# Mutating a nanobody against a Marinobacter PilZ domain-containing protein

Target sequence: MEHRLSKRIPGRVSLLVFKRGMPVATGLVQDASRRGVFVATDYDDVKLNQTVELELYYPDRTMESLRRLKAHVVRKSEQGIGLDFDMVENDALCIAHLLQWLQQHPKAQRHYSPMH

Starting nanobody (VHH) sequence: QVQLVESGGGMVQPGGSLRLSCAASGFTFSDYVESWVRRAPGKGPEWVSVIWPDPDYTSYADSVEGRFTISRDNAKNTLYLQMNSLKPEDTALYYCARGPAGETRSSRFYWGQGTQVTVSS

This is the structural model for those sequences.
């Protein structure tokens, strides 16, 4: 059972990116695992190893108190930014809630416009 | 053209209240995330609060939670910040900011010019 949660789960969750305590961008979770998350965004003013905070938007507002995650940048691409939860402090329930939400709301066909 | 115009700032004693407004034009206000950010004298910017297109979906910086209330009136294209129990450390230039919401990849926030709040005895 736990081995399934180590894989990247695709989905779509809207979010705000905070850099140094400031909201700087919006984006979409494209996939997530216990170790990290990929955020589709055109925002590129981050550096490798920079810490960011994410505020997730869950439309059903279930578990609203578990919507903030900290991560650091491990990859940048034209499609977005790869983020890792390692070496940052998160409430483990926040990560588990994200993975549970993605599993309960699968989104395999459409994710986002390629231009924006 | 997109515009955000803050108003309602002023001078107030500690413990007092103010309500800030941000009048928006040039875009479909109800589709956007709205935020308040402040800059105290000699300091960097500090996020205060955010409200999503769903007006019941809000969040606050720890320093203001319980004292400040963000709200929006989508019919009037106006964002508000009700500030109660004001303290000298709330003295700052307050900006409203707009960010896209939903499933768009367009990520940038757009900022207003700011309105000054001064809390002193």
């Amino acid at each position: 059972m736990e081995h399934r949660l180590s894989k990247r789960i695709p989905g779509r969750v809207s979010l705000l990116v905070f850099k140094r305590g400031m909201p700087v961008a919006t984006g979409l979770v494209q996939d997530a695992s216990r170790r990290g998350v990929f955020v589709a965004t055109d925002y590129d003013d981050v550096k490798l190893n920079q810490t960011v905070e994410l505020e997730l938007y869950y439309p059903d507002r279930t578990m609203e108190s578990l919507r903030r995650l900290k991560a650091h940048v491990v990859r940048k691409s034209e499609q977005g930014i790869g983020l890792d939860f390692d070496m940052v402090e998160n409430d483990a329930l926040c990560i588990a809630h994200l993975l549970q939400w993605l599993q309960q709301h699968p989104k395999a066909q459409r994710h986002y416009s390629p231009m924006h | 053209q997109v515009q955000l115009v803050e108003s309602g700032g002023g001078m107030v004693q500690p413990g007092g209240s103010l309500r800030l407004s941000c009048a928006a034009s040039g875009f479909t206000f109800s589709d956007y995330v709205e935020s308040w950010v402040r800059r105290a004298p000699g300091k960097g910017p500090e996020w205060v609060s955010v409200i999503w297109p769903d007006p019941d979906y809000t969040s606050y910086a720890d320093s203001v939670e319980g004292r400040f209330t963000i709200s929006r009136d989508n019919a009037k294209n106006t964002l508000y910040l009700q500030m109660n129990s004001l303290k000298p450390e709330d003295t700052a230039l307050y900006y409203c900011a707009r960010g896209p919401a939903g499933e768009t990849r367009s990520s940038r926030f757009y900022w207003g010019q700011g309105t000054q709040v001064t809390v002193s005895s």

The site on this PilZ protein centres on strands bearing Leu16, Phe18, Met22, Pro23, Val24, Thr26, Glu55 and Tyr57. Around them lie the target's Arg12, Arg61, Arg67 and an acidic loop containing Asp42 and Asp44.

Numbering is sequential along each chain, and below, residues belong to the binder unless assigned to the target. All structures and outcomes are computed predictions, so real binding may differ. Each round mutates the baseline, the best design so far.

## Round 1: Trp52Ile + Gly102Leu

What happens when CDR2 loses a ring and CDR3 gains a leucine?

Result: The variant ranks about level, and the baseline stays. Trp52 touches target Ser14, Leu15, Leu16 and Tyr57 and hydrogen-bonds to target Glu55; isoleucine keeps only the tyrosine contact. Leu102 reaches target Ser14 and Tyr57, perhaps compensating.

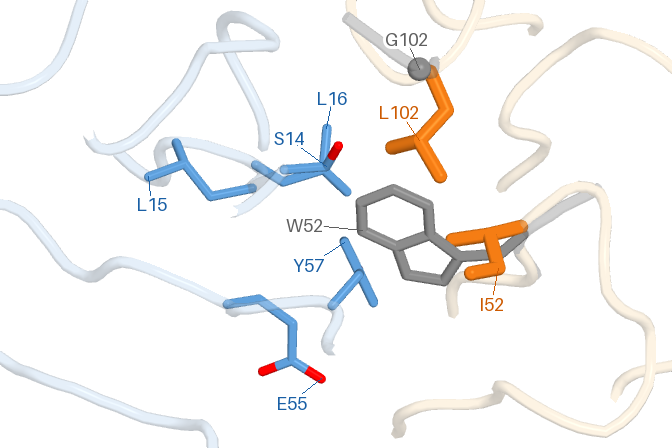
Trp52Ile + Gly102Leu near target Ser14, Glu55 and Tyr57, with old side chains gray, new ones orange and target residues blue. Only one of the repeated predictions is pictured each time, with dashes for its possible hydrogen bonds; the discussion ignores those that don't recur across predictions.

## Round 2: Tyr57Phe + Glu103Asp + Arg105Lys + Phe109Thr

How do three conservative swaps fare alongside a smaller residue 109?

Result: They score below the baseline, with no reliable pose. Binder Tyr57 hydrogen-bonds to the backbone of target Leu56 and Tyr58, which a phenylalanine side chain cannot do. Glu103's salt bridge to target Arg12 may also suffer.

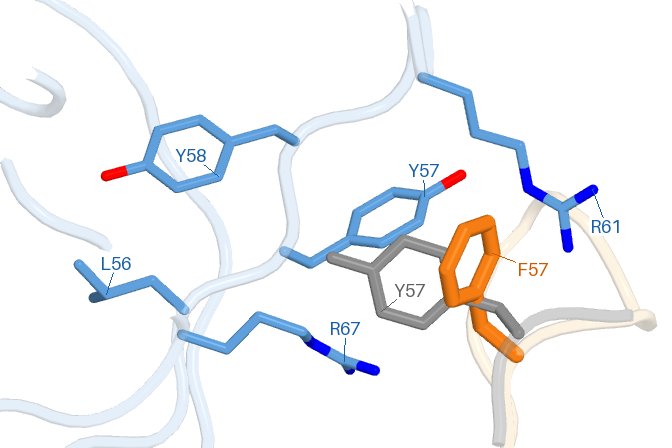
Tyr57Phe beside target Leu56, Tyr57 and Tyr58.

## Round 3: Ser30Asp + Pro100Asn + Ala101Ser + Glu103Asn

What do small polar residues do in CDR1 and CDR3?

Result: They are predicted to impair binding. The new placement is uncertain, but the mutations remove the proline resting on target Thr26 and the charge paired with target Arg12.

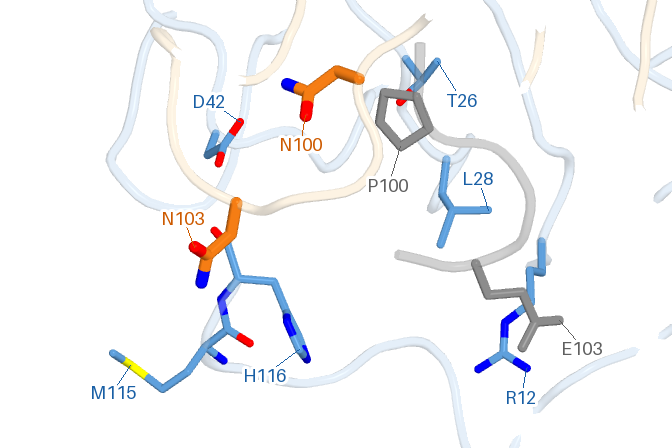
Glu103Asn + Pro100Asn with target Arg12 and Thr26.

## Round 4: Tyr57Arg + Arg108Lys

How does a positive charge at 57 fare, with lysine at 108?

Result: The variant ranks lower and has no dependable pose. Arg108 has no steady contact to lose, whereas Tyr57 lies against target Tyr57 and Arg67, where another arginine might be repelled.

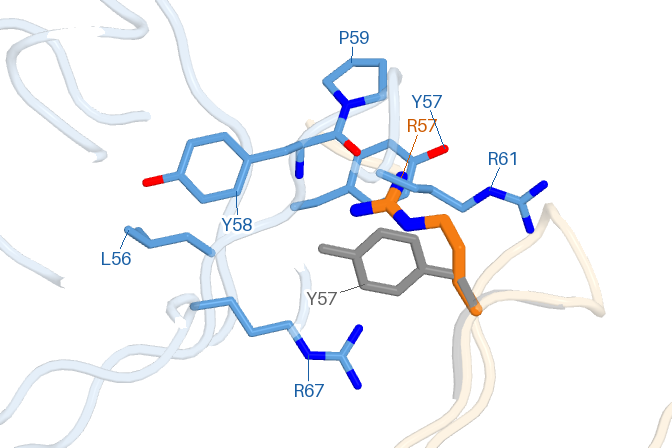
Tyr57Arg among target Tyr57, Arg61 and Arg67.

## Round 5: Asp54Trp + Ser59Gly + Arg105Gln + Phe109Gly

What follows from redistributing bulk across CDR2 and CDR3?

Result: The ranking barely moves, so the baseline stands. In a shifted pose, residue 59 loses hydrogen bonds to target Glu55 and Arg68, and residue 109 leaves target Pro23 and Val24. New packing, including Trp54 against target Arg110, may offset this.

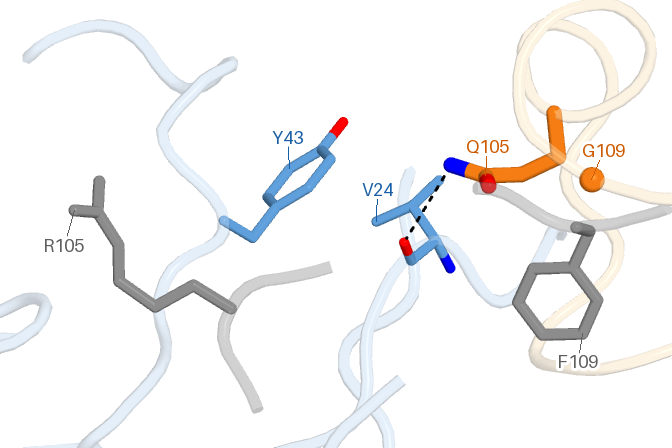
Arg105Gln + Phe109Gly with target Val24 and Tyr43.

## Round 6: Val33Tyr + Trp52Val

What if CDR1 gains an aromatic ring while CDR2 loses one?

Result: The pair is far inferior by the score, and its position is unresolved. Both original residues touch target Leu16. Since round 1 tolerates a smaller residue 52, crowding by Tyr33 or the absence of Leu102 may matter.

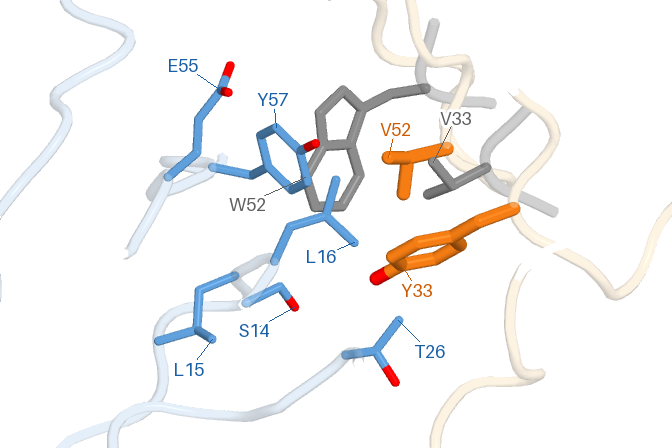
Val33Tyr + Trp52Val around target Leu16, Thr26 and Tyr57.

## Round 7: Ser107Asp + Arg108Leu

How does a more negative CDR3 fare?

Result: It is a much poorer predicted binder, without a trustworthy pose. Ser107 only grazes target Val24 and Arg108 has no steady partner, so existing contacts explain little. Repulsion from the target's acidic loop is plausible.

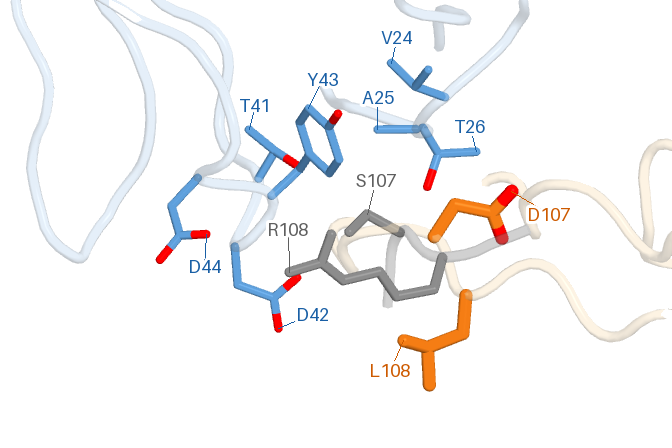
Ser107Asp + Arg108Leu near target Val24, Asp42 and Asp44.

## Round 8: Trp52Leu + Tyr57Phe + Thr104His + Ser106Thr

What comes of trimming two CDR2 aromatics and enlarging two CDR3 residues?

Result: The design scores below the baseline and cannot be placed reliably. Thr104 and Ser106 contribute little contact, so losing the hydrogen-bonding groups of Trp52 and Tyr57 seems the likelier cause.

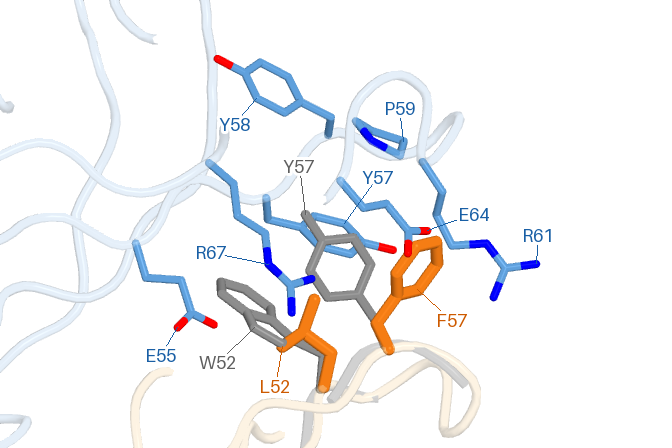
Trp52Leu + Tyr57Phe with target Glu55, Tyr57 and Tyr58.

## Round 9: Tyr57Phe + Ser59Phe + Pro100Ile + Gly102Glu

How does a more hydrophobic CDR2 combine with an altered CDR3?

Result: It ranks far lower, with uncertain geometry. The phenylalanines remove hydroxyls from residues that bond to the target's backbone and to its Glu55 and Arg68, although the CDR3 mutations could share responsibility.

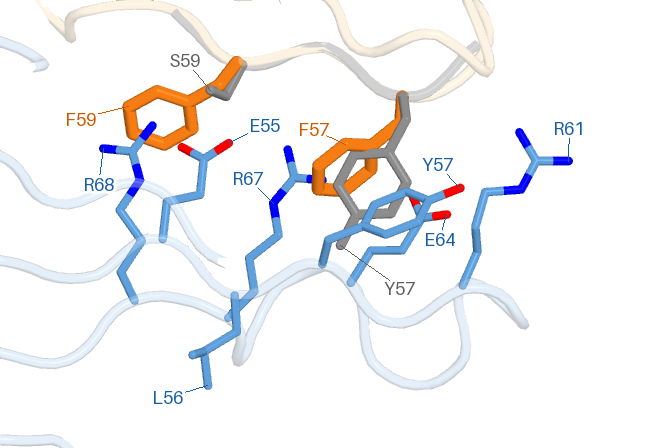
Tyr57Phe + Ser59Phe near target Glu55, Leu56 and Arg68.

## Round 10: Gly99Ala + Ser106Gly

What if CDR3 loses one glycine and gains another?

Result: This is predicted to improve binding and becomes the baseline. Ala99 brushes target Leu16 and Thr26, where glycine made no steady contact. Residue 106 goes from grazing target Asp42 to bonding it through the backbone, perhaps helped by glycine's flexibility.

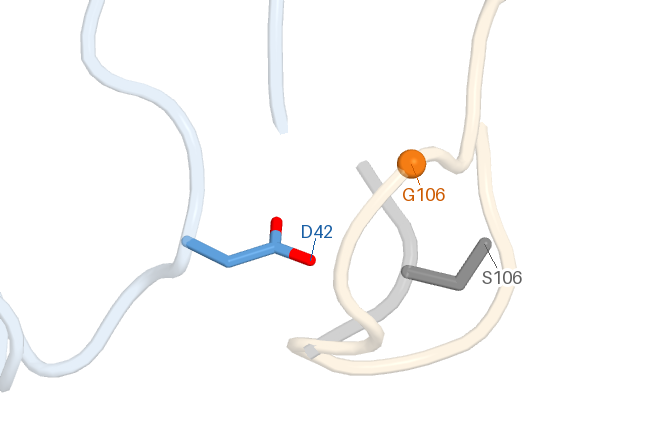
Ser106Gly beside target Asp42.

## Round 11: Arg105Glu + Gly106Ala

What do a charge reversal and an added methyl do in CDR3?

Result: The variant scores far below the baseline, with no clear pose. Arg105 and Gly106 both contact target Asp42. Glutamate may repel that acid, and alanine may restrict the backbone.

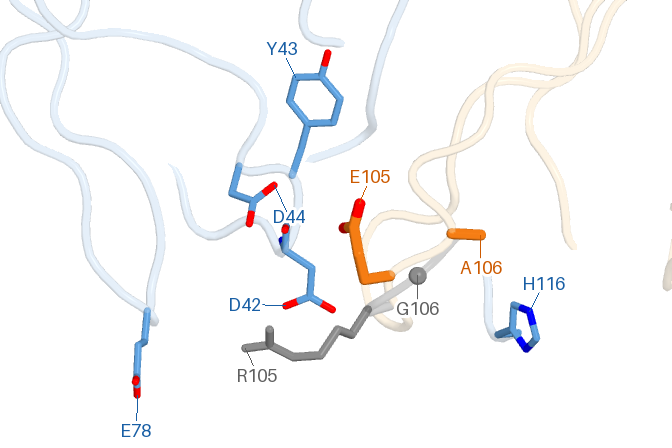
Arg105Glu + Gly106Ala near target Asp42, Tyr43 and Asp44.

## Round 12: Asp31Asn + Pro100Ala

What happens without a CDR1 charge and the CDR3 proline?

Result: The design is far superior by the score, and both mutations carry forward. The pose shifts, and Ala100 forms a backbone hydrogen bond to target Thr26, which proline only brushed. Val33 and Ala99 also settle against that threonine. Asn31 makes no steady contact, though its contribution cannot be separated.

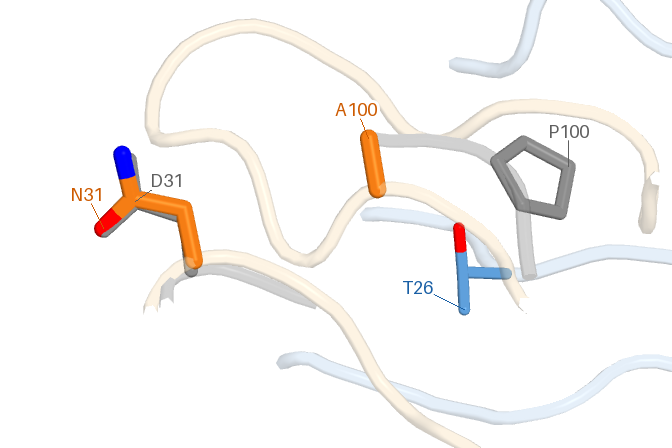
Asp31Asn + Pro100Ala with target Thr26.

## Round 13: Glu103Asn + Gly106Ser

How does CDR3 respond to a neutral residue 103 and serine's return?

Result: The variant ranks much lower. Residue 103 loses its backbone hydrogen bond to target Arg12, and residue 106 loses backbone pairing with target Ala40 and Asp42. Arg105 and Arg108 also release that aspartate, suggesting a changed loop shape.

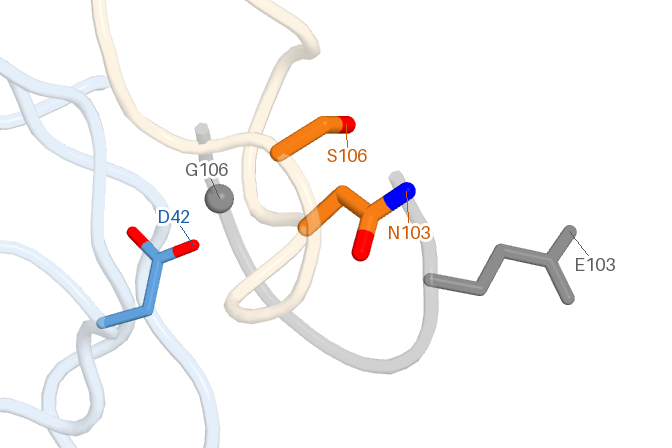
Glu103Asn + Gly106Ser with target Asp42.

## Round 14: Ser30Asp + Glu34Leu + Ala100Pro + Ala101Val

What if proline returns beside a valine, with two CDR1 mutations?

Result: This is a better predicted binder and the new baseline. Val101 reaches target Tyr57, as do Pro53 and Asp54, and Trp52 regains its bond to target Glu55. Pro100 keeps the backbone bond to target Thr26, so that bond does not require alanine. Residues 30 and 34 still lack steady target contacts.

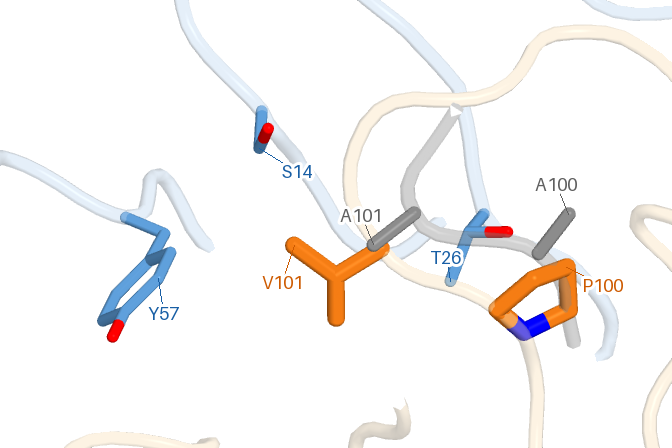
Ala100Pro + Ala101Val near target Ser14, Thr26 and Tyr57.

## Round 15: Tyr57Glu + Thr104Arg

How do charges fare at contact positions in CDR2 and CDR3?

Result: They are predicted to impair binding greatly, leaving the pose in doubt. Glutamate removes the ring lying against target Tyr57, Tyr58, Arg61 and Arg67. Arginine may be too long for Thr104's place against target Leu28 and Ala40.

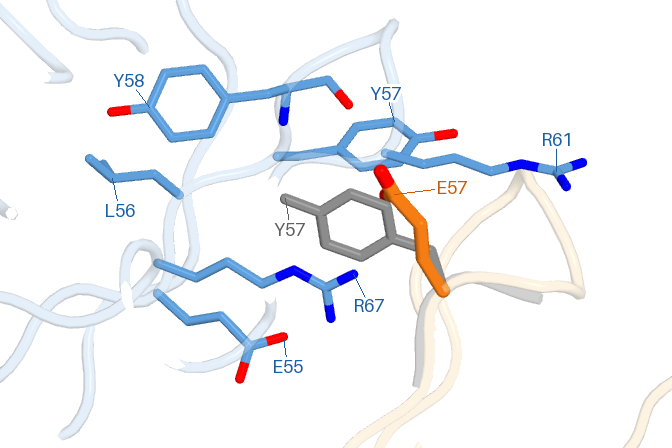
Tyr57Glu among target Tyr57, Tyr58, Arg61 and Arg67.

## Round 16: Thr58Glu + Gly106Tyr

What do an acid in CDR2 and a ring in CDR3 bring?

Result: The pair is inferior by the score. Residue 58 loses its backbone bond to target Arg67, and neighbouring CDR2 contacts disappear. Tyr106 retains the backbone bond to target Asp42, which points tentatively to Glu58.

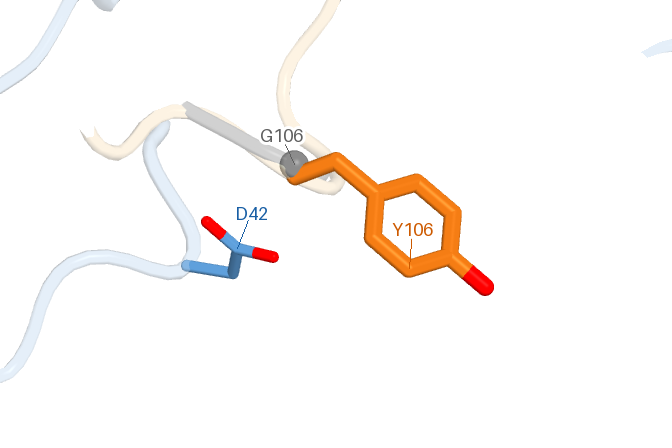
Gly106Tyr beside target Asp42.

## Round 17: Ser59His + Phe109Gly

What if residue 59 grows while 109 loses its side chain?

Result: The design ranks far lower, with no credible placement. Histidine may disrupt Ser59's bond to target Glu55. Phe109 now lies across target Leu16, Pro23, Val24 and Ala25, so removing it may cost more than in round 5.

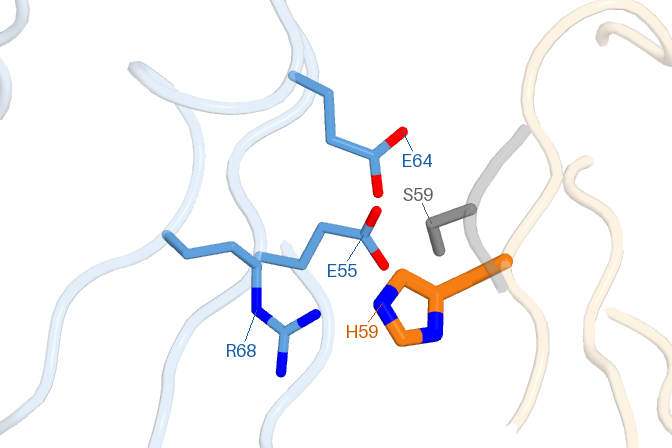
Ser59His near target Glu55, Glu64 and Arg68.

## Round 18: Pro53Phe + Asp56Ser

How does CDR2 fare with another aromatic and one less acid?

Result: It scores below the baseline. Phe53 touches target Tyr57 as proline does, but Ser56 loses the salt bridge to target Arg61. Val101 also leaves target Tyr57, and either loss may contribute.

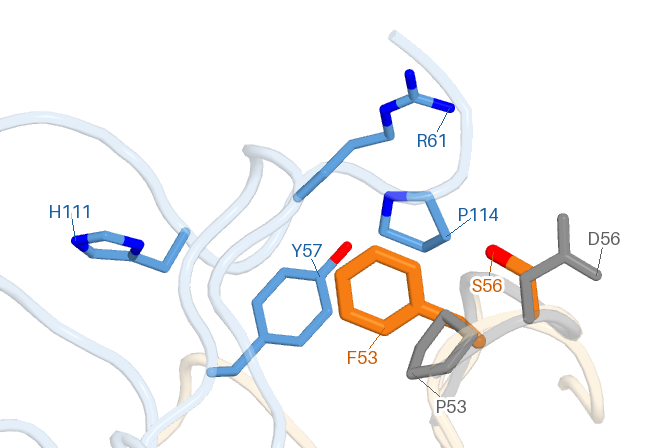
Pro53Phe + Asp56Ser with target Tyr57 and Arg61.

## The resulting design

The best design comes from round 14 and ranks far above the start, differing from it by Ser30Asp + Asp31Asn + Glu34Leu + Gly99Ala + Ala101Val + Ser106Gly. Its interface is predicted with confidence.

Final sequence: QVQLVESGGGMVQPGGSLRLSCAASGFTFDNYVLSWVRRAPGKGPEWVSVIWPDPDYTSYADSVEGRFTISRDNAKNTLYLQMNSLKPEDTALYYCARAPVGETRGSRFYWGQGTQVTVSS

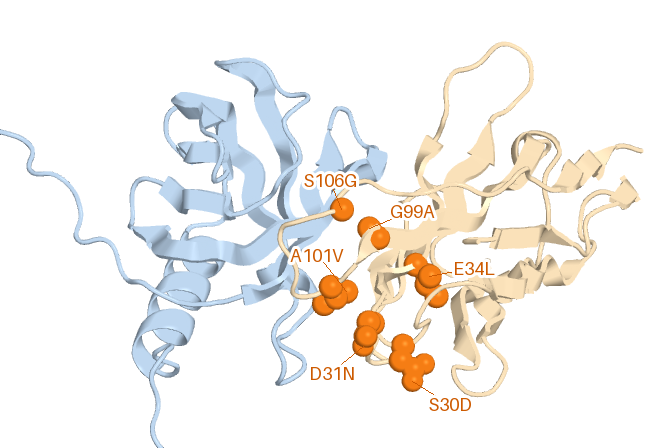
The final complex, with the target pale blue, the binder pale orange and side chains that differ from the start as orange spheres.

## What does this target want from a binder?

In CDR2, the predictions favor aromatics that also hydrogen-bond: Trp52 by target Leu16 and Glu55, and Tyr57 along the backbone of target Leu56 and Tyr58. Every variant replacing binder Tyr57 ranks lower, though none changes it alone. Small, polar Ser59 suits target Glu55, while Asp54 and Asp56 pair with target Arg61.

In CDR3, they favor compact residues such as Ala99, Val101, Thr104, Gly106 and Ser107, in a loop whose backbone bonds to target Thr26 and Asp42. Arg108 pairs with target Asp44. Phe109 and the unmutated framework residues Val37, Pro45, Trp47 and Trp111 cover the hydrophobic patch around target Met22 and Pro23.

The predictions argue against acids at 105 or 107, bulky residues at 59, and losing the charge at 56. Because all mutations come in combinations, each of these preferences remains an inference.